The target was Methyltransferase type 11 from Prosthecochloris.

Target sequence: MSRNMSQKESFWSRFASDFEKRNNYVAGYREIEFLKYQIAENKNLGTTLELGCGDGVFTEIIASNSEKVVATDWSAEMVEVTRQKFKDNEFIQVKQEDCLNLSFDKNSFDTVFMANLLHVIPNPEKALDECKRILKKDGRMIIVSFTIQGMKSFQKLGMLYRYIRTYGKPPKESRVLTTSNLEELLGKIGFEIKNIDLIGDKVKSVYAIAKM

Starting minibinder: EIPEQKLLKKLLRLIFRKFPDDKATRKNFGLFIKEIVENSLGENGVTKSEQQEMIKLVEDFIAS

The predicted pose of the binder on its target:
């Protein structure tokens, strides 16, 4: 049941050194730049927790509208890459965290941000319960996740081919996150959905803003 | 530029060549791909005949 520390490494750890380049190939550079632009429109984020920061591709963007960012990932390798990337930025702290069992006290954050997390973790309900616990009253949650929802068949197959070529087979816990099943999940936990959209061109993302 | 419908069948073969695994994993992945192929009819000129050829490829993958 319990694993030693070496067995806690995520599927993603071995890709930490060139993660952004790999994702640009799989999802498309312009598609990722569009997401960065959309994320940047979220202003006055206060004290922000980022779950699943990876190599920090979105971390600086959310930091520009936050008083402080705590960027977290399960992978020690991702944390180290991201910590080095932002070592001279006093507004970004980077920590290893388990999103299913966060070390933070209740009511600690104004905003929780997650990009491409809920579709690859084993228990998205538990992660969202933890988000609800650590969010302040009237706190907000911003979720963005790549999805095959709304993509044309050739775009789905093309992206899938590039994914498999780059990463191999997806983790067993992988799922397709849609506007519908994210809405159901957020509602079940008790979040109020302020906005939920399918965004993007050739590659789509579910984009949601929810409040306590 | 190669027409998108011709790319679908080629991509499917490339995907299946890269994804060797146990029988249960093949079935789950194959069913996921089958849904994509079933929704391809008429998309960028995909014909019923082309769709059926791709479905056959998926079914062969699941059975292998």

All structures and binding effects described here were computed rather than measured, and may be mistaken.

The first trial, L14I/N44L, scored far below the starting design, which remained the template, the best design so far. Binder L14, in the first helix, had rested on target Y161, while loop residue N44 only grazed target F154. The variant could not be placed reliably, so it offered no new contacts to compare. A β-branched side chain in the helix or a hydrophobic one in the loop could have been responsible.

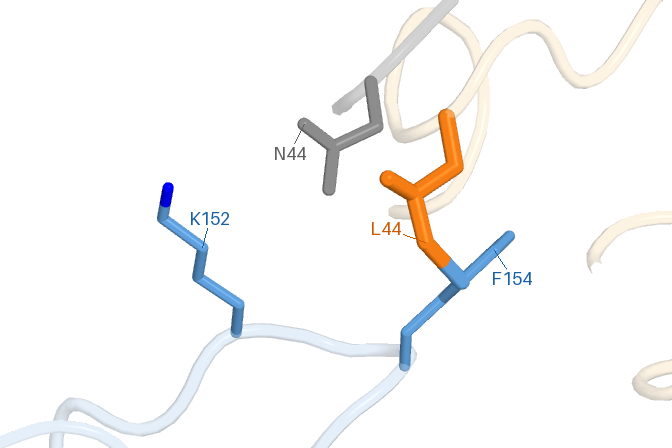
N44L is shown with the old side chain in gray, the new one in orange, and target K152 and F154 in blue. Throughout, dashed lines are the polar contacts of just the one model drawn; the description keeps to bonds found in a majority of the models.

I15V/E43L also fell far below the template. Binder I15 had reached from the first helix to target L157, L160 and Y161, and loop residue E43 had lain against target K152 and S153, hydrogen bonding to the serine and its backbone. Valine shortened the first side chain and leucine removed the carboxylate of the second. With no dependable model of the complex, the loss could not be assigned to either substitution.

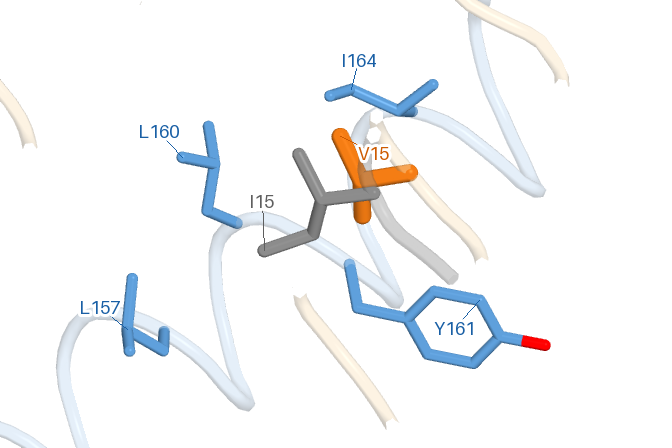
I15V is shown with the variant laid onto the earlier design's pose, beside target L157, L160, Y161 and I164.

The third trial, I33L/N39G, scored about level with the template, which was kept. In the binder's second helix, I33 had packed against target L157 and L160, whereas leucine only brushed them. Position 39 stayed at the edge of target S153. Binder L11 lost target Y161, but binder L12 gained target L157 and binder F32 gained target L160, so neighbouring side chains may have compensated for the looser fit.

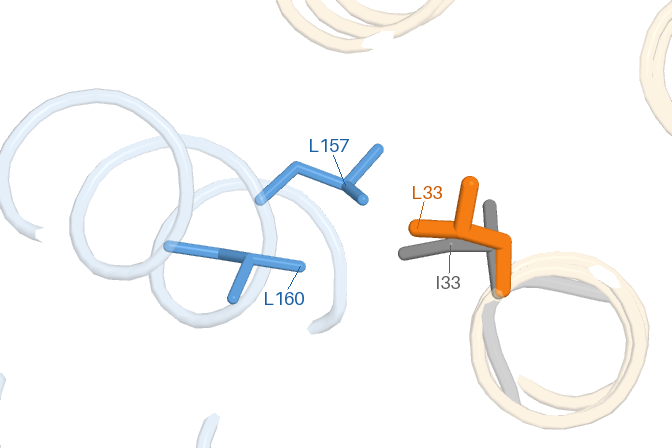
I33L is shown next to target L157 and L160.

K18E/N39E scored above the template and replaced it. In the first helix, binder K18 had scarcely reached target I164, whereas E18 lay against target Y161 and R165. Binder E39 exchanged the asparagine's faint contact with target S153 for a salt bridge to target K156. Elsewhere, binder D22 gained packing and a salt bridge with target K169, and binder L12 met target L157, while binder L11, I15 and F19 lost target Y161, L160 and K169, respectively. Added negative charge plausibly suited this lysine- and arginine-rich surface, although neither substitution could be credited alone.

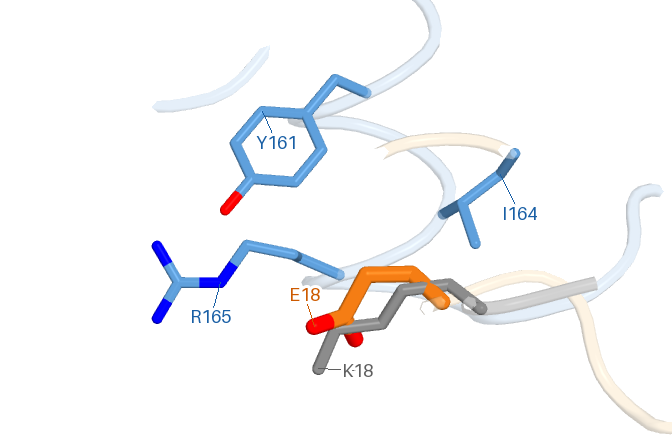
K18E is shown with target Y161, I164 and R165.

On this new template, R17E made no appreciable difference and was not retained. Neither arginine nor glutamate at this first-helix position held a lasting contact with the target, suggesting that extra negative charge was of little use away from the interface.

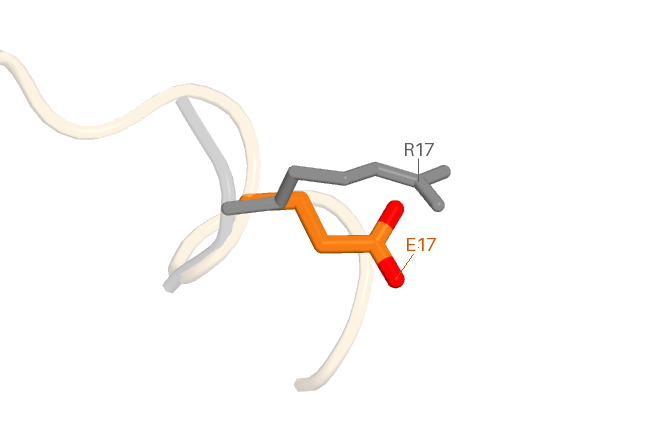
R17E is shown with no target residue close enough to be drawn.

The sixth trial, N28E/E38K, came out roughly even with the template and was set aside. Both positions lay in the binder's second helix, and neither engaged the target steadily before or after. Binder D22 lost its packing against target K169, at no evident cost.

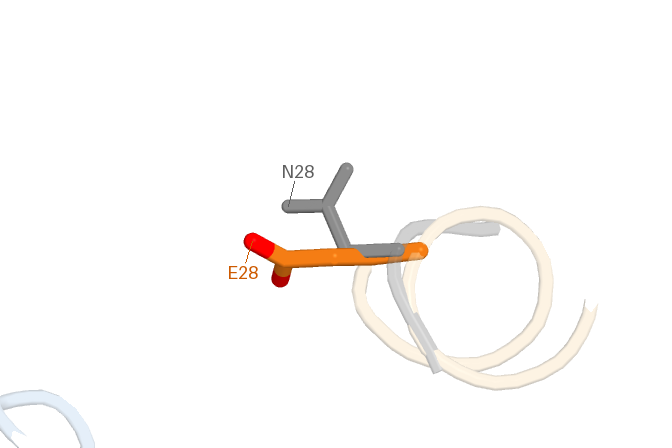
N28E is shown without target residues, as none lay near enough.

I36F, on its own, scored far below the template. Binder I36, in the second helix, had nestled among target S153, K156 and L157, with a backbone hydrogen bond to S153. The phenylalanine variant yielded no trustworthy arrangement of the two proteins. The likeliest reading was that a site fitted to isoleucine could not accommodate a larger, rigid ring.

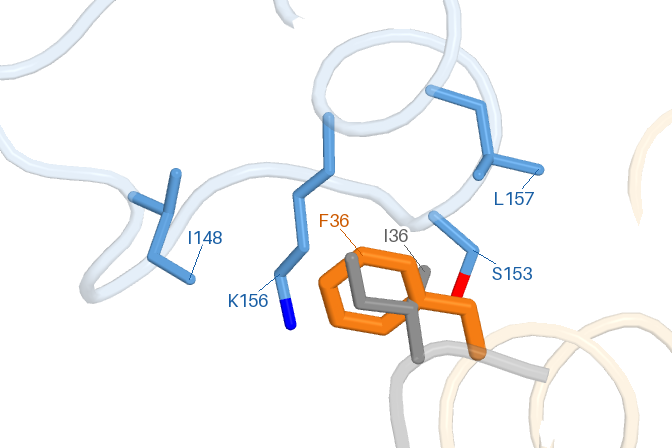
I36F is shown among target I148, S153, K156 and L157.

Next came E4L, which scored far above the template and was carried forward. Near the start of the binder's first helix, E4 had only skimmed target F154, but leucine settled against target S153, F154 and L157. The adjoining helix shifted its contacts too: binder L7 gained target L157 and G158, binder L8 moved from target F154 to L157, and binder L11 and L12 released target G158 and L157, respectively. Leucine probably covered a nonpolar patch where a carboxylate would have been costly to bury.

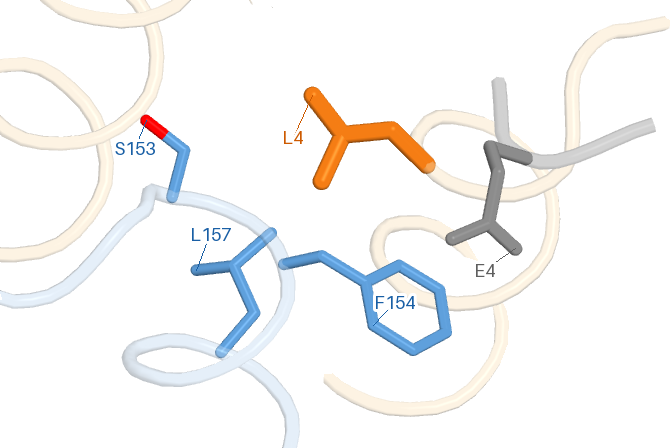
E4L is shown with the old binder laid onto the new pose, beside target S153, F154 and L157.

E39I/E43W landed far below this template. Binder I39 lost the glutamate's salt bridge and made only glancing contact with target S153 and K156. Binder W43 still leaned on target K152 but gave up the packing and hydrogen bonds with target S153. Two bulky hydrophobic side chains may have suited this polar rim poorly, or losing both sets of polar contacts together may have been too much.

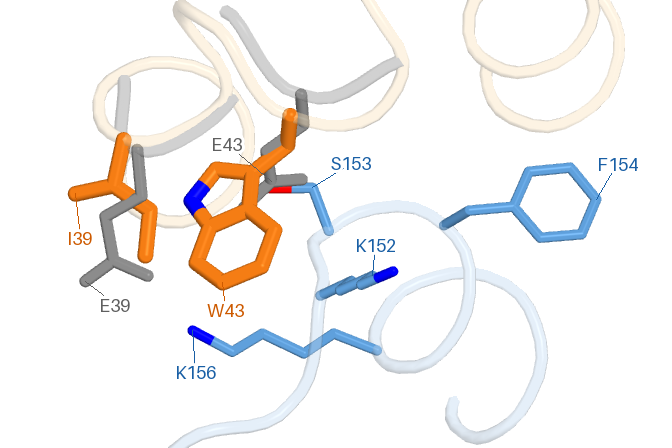
E43W and E39I are shown with target K152, S153, F154 and K156.

In the tenth trial, L4K/F29Y scored below the template and was dropped. Of the leucine's target partners, binder K4 kept only F154. In the second helix, binder Y29 held target L160 and I164 but lost P170. Binder S40, V46 and M54 gained contact with target F154, while binder L7 lost it and binder L8 left target L157. A charge on the nonpolar patch could explain the decline, but the added tyrosine hydroxyl might also have contributed.

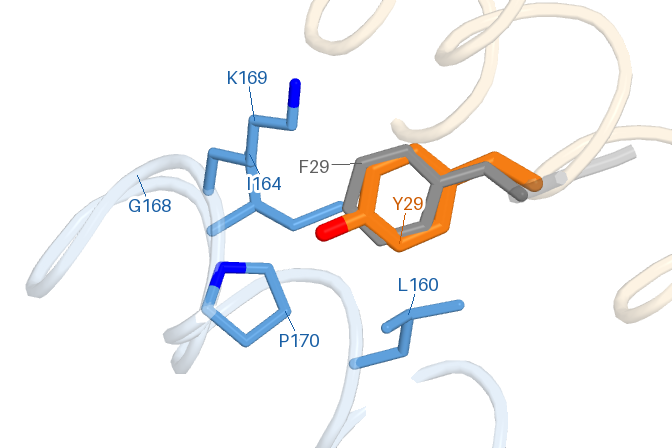
F29Y is shown with target L160, I164, G168, K169 and P170.

R13K/E39N scored on a par with the template, which stayed in place. Binder position 13, in the first helix, had no persistent target contact with either side chain. Restoring asparagine at binder position 39 removed the salt bridge to target K156 and left only a light touch on target S153. That bridge therefore seemed dispensable here, which cautioned against crediting it with the gain from K18E/N39E.

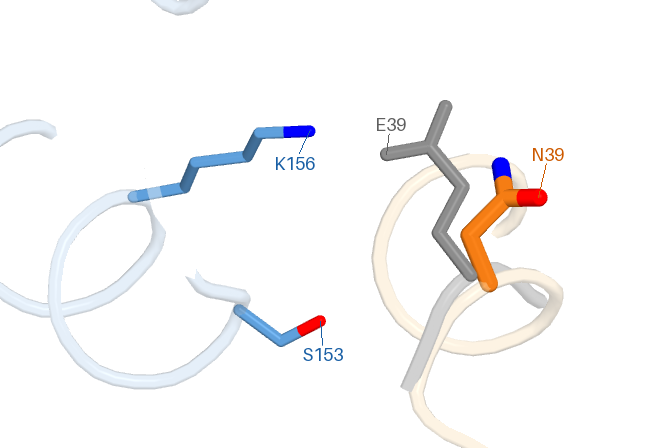
E39N is shown beside target S153 and K156.

With L11S/E39Q the score again hardly moved, and the template was unchanged. Binder L11 had reached from the first helix to target L157, L160 and Y161, whereas serine merely brushed L157 and Y161. Binder Q39 replaced the salt bridge with hydrogen bonds to target K156 and the backbone of target M151. Binder S40 gained a backbone hydrogen bond to target S153 as binder E43 stopped packing against it. Either the new bonds offset the lost packing, or L11 mattered less than its contacts implied.

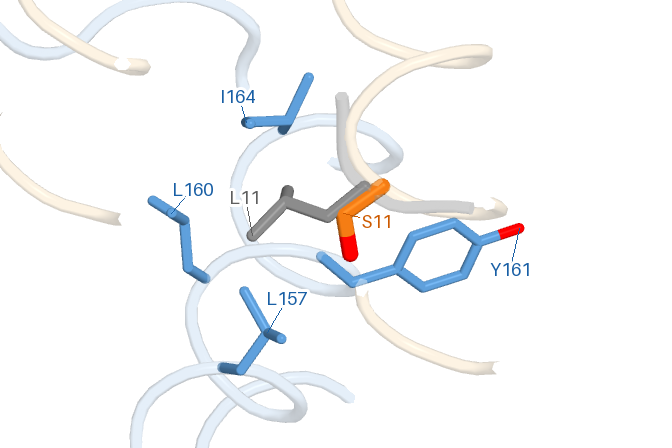
L11S is shown with target L157, L160, Y161 and I164.

L4S sent the score far below the template. Where binder L4 had covered target S153, F154 and L157, serine made no stable contact. Binder L8, L11 and L12 returned to their earlier target partners, F154, G158 and L157, while binder L7 lost target L157 and G158 and binder K10 lost target Y161. This largely undid the rearrangement seen with E4L, suggesting that a substantial nonpolar side chain anchored this end of the helix.

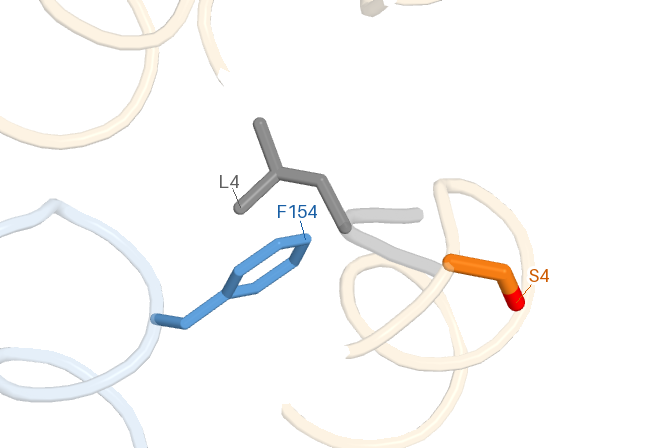
L4S is shown with the old binder laid onto the new pose, next to target F154.

E43T scored much the same as the template and was not adopted. Threonine in the binder's loop held none of the glutamate's contacts with target K152 and S153, including the hydrogen bonds. These apparently added little, perhaps because water could serve as well. In hindsight, their loss alone was unlikely to explain the falls with I15V/E43L and E39I/E43W, which pointed instead to the partner substitutions, hydrophobic bulk at position 43, or the combination.

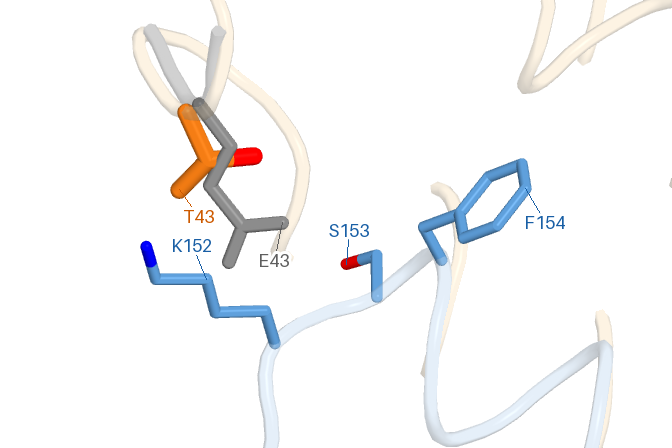
E43T is shown with target K152, S153 and F154.

D22S finished about even with the template, which was retained. Binder D22, in the loop between the first two helices, had formed a salt bridge with target K169, and serine made no lasting target contact. Surface ion pairs often barely repay the cost of shedding water, and that may have applied here.

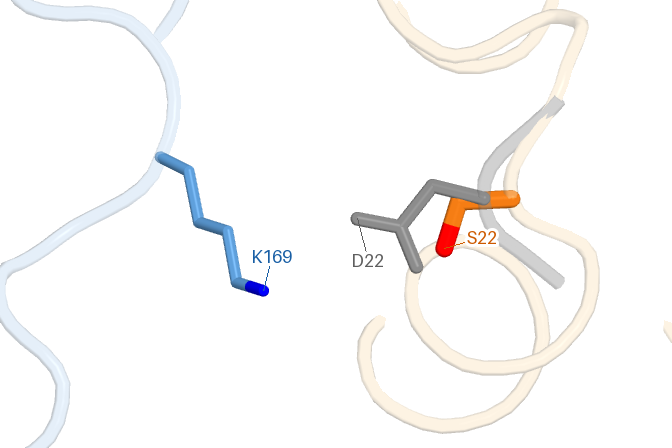
D22S is shown near target K169.

The best design overall was E4L/K18E/N39E, which scored far above the start and had a confidently predicted interface.

Final sequence: EIPLQKLLKKLLRLIFREFPDDKATRKNFGLFIKEIVEESLGENGVTKSEQQEMIKLVEDFIAS

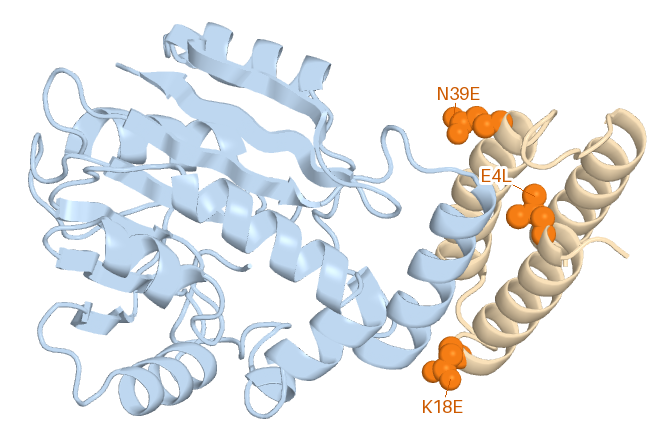
The whole final complex is shown with the target in pale blue, the binder in pale orange, and side chains differing from the start as orange spheres.

The predictions favored a binder that covered the target's nonpolar helical face, formed by F154, L157, L160, Y161 and I164. The binder's first helix did so chiefly through L4, L7, L8, L11, L14 and I15, and its second through F29, F32, I33 and I36. The clearest preferences were for leucine over glutamate or serine at position 4, and isoleucine over phenylalanine at 36. Glutamates at binder positions 18 and 39 were favored as a pair, although E18 was not among the final contacts, and the polar contacts of binder D22, E39 and E43 each appeared expendable.

For predicted binding, the things to avoid were a small polar or charged side chain at binder position 4, an aromatic ring at 36, and bulky hydrophobic residues at 39 and 43 together. Binder L14, I15, F29 and N44 were also safest left alone, though the evidence for each came only from paired substitutions.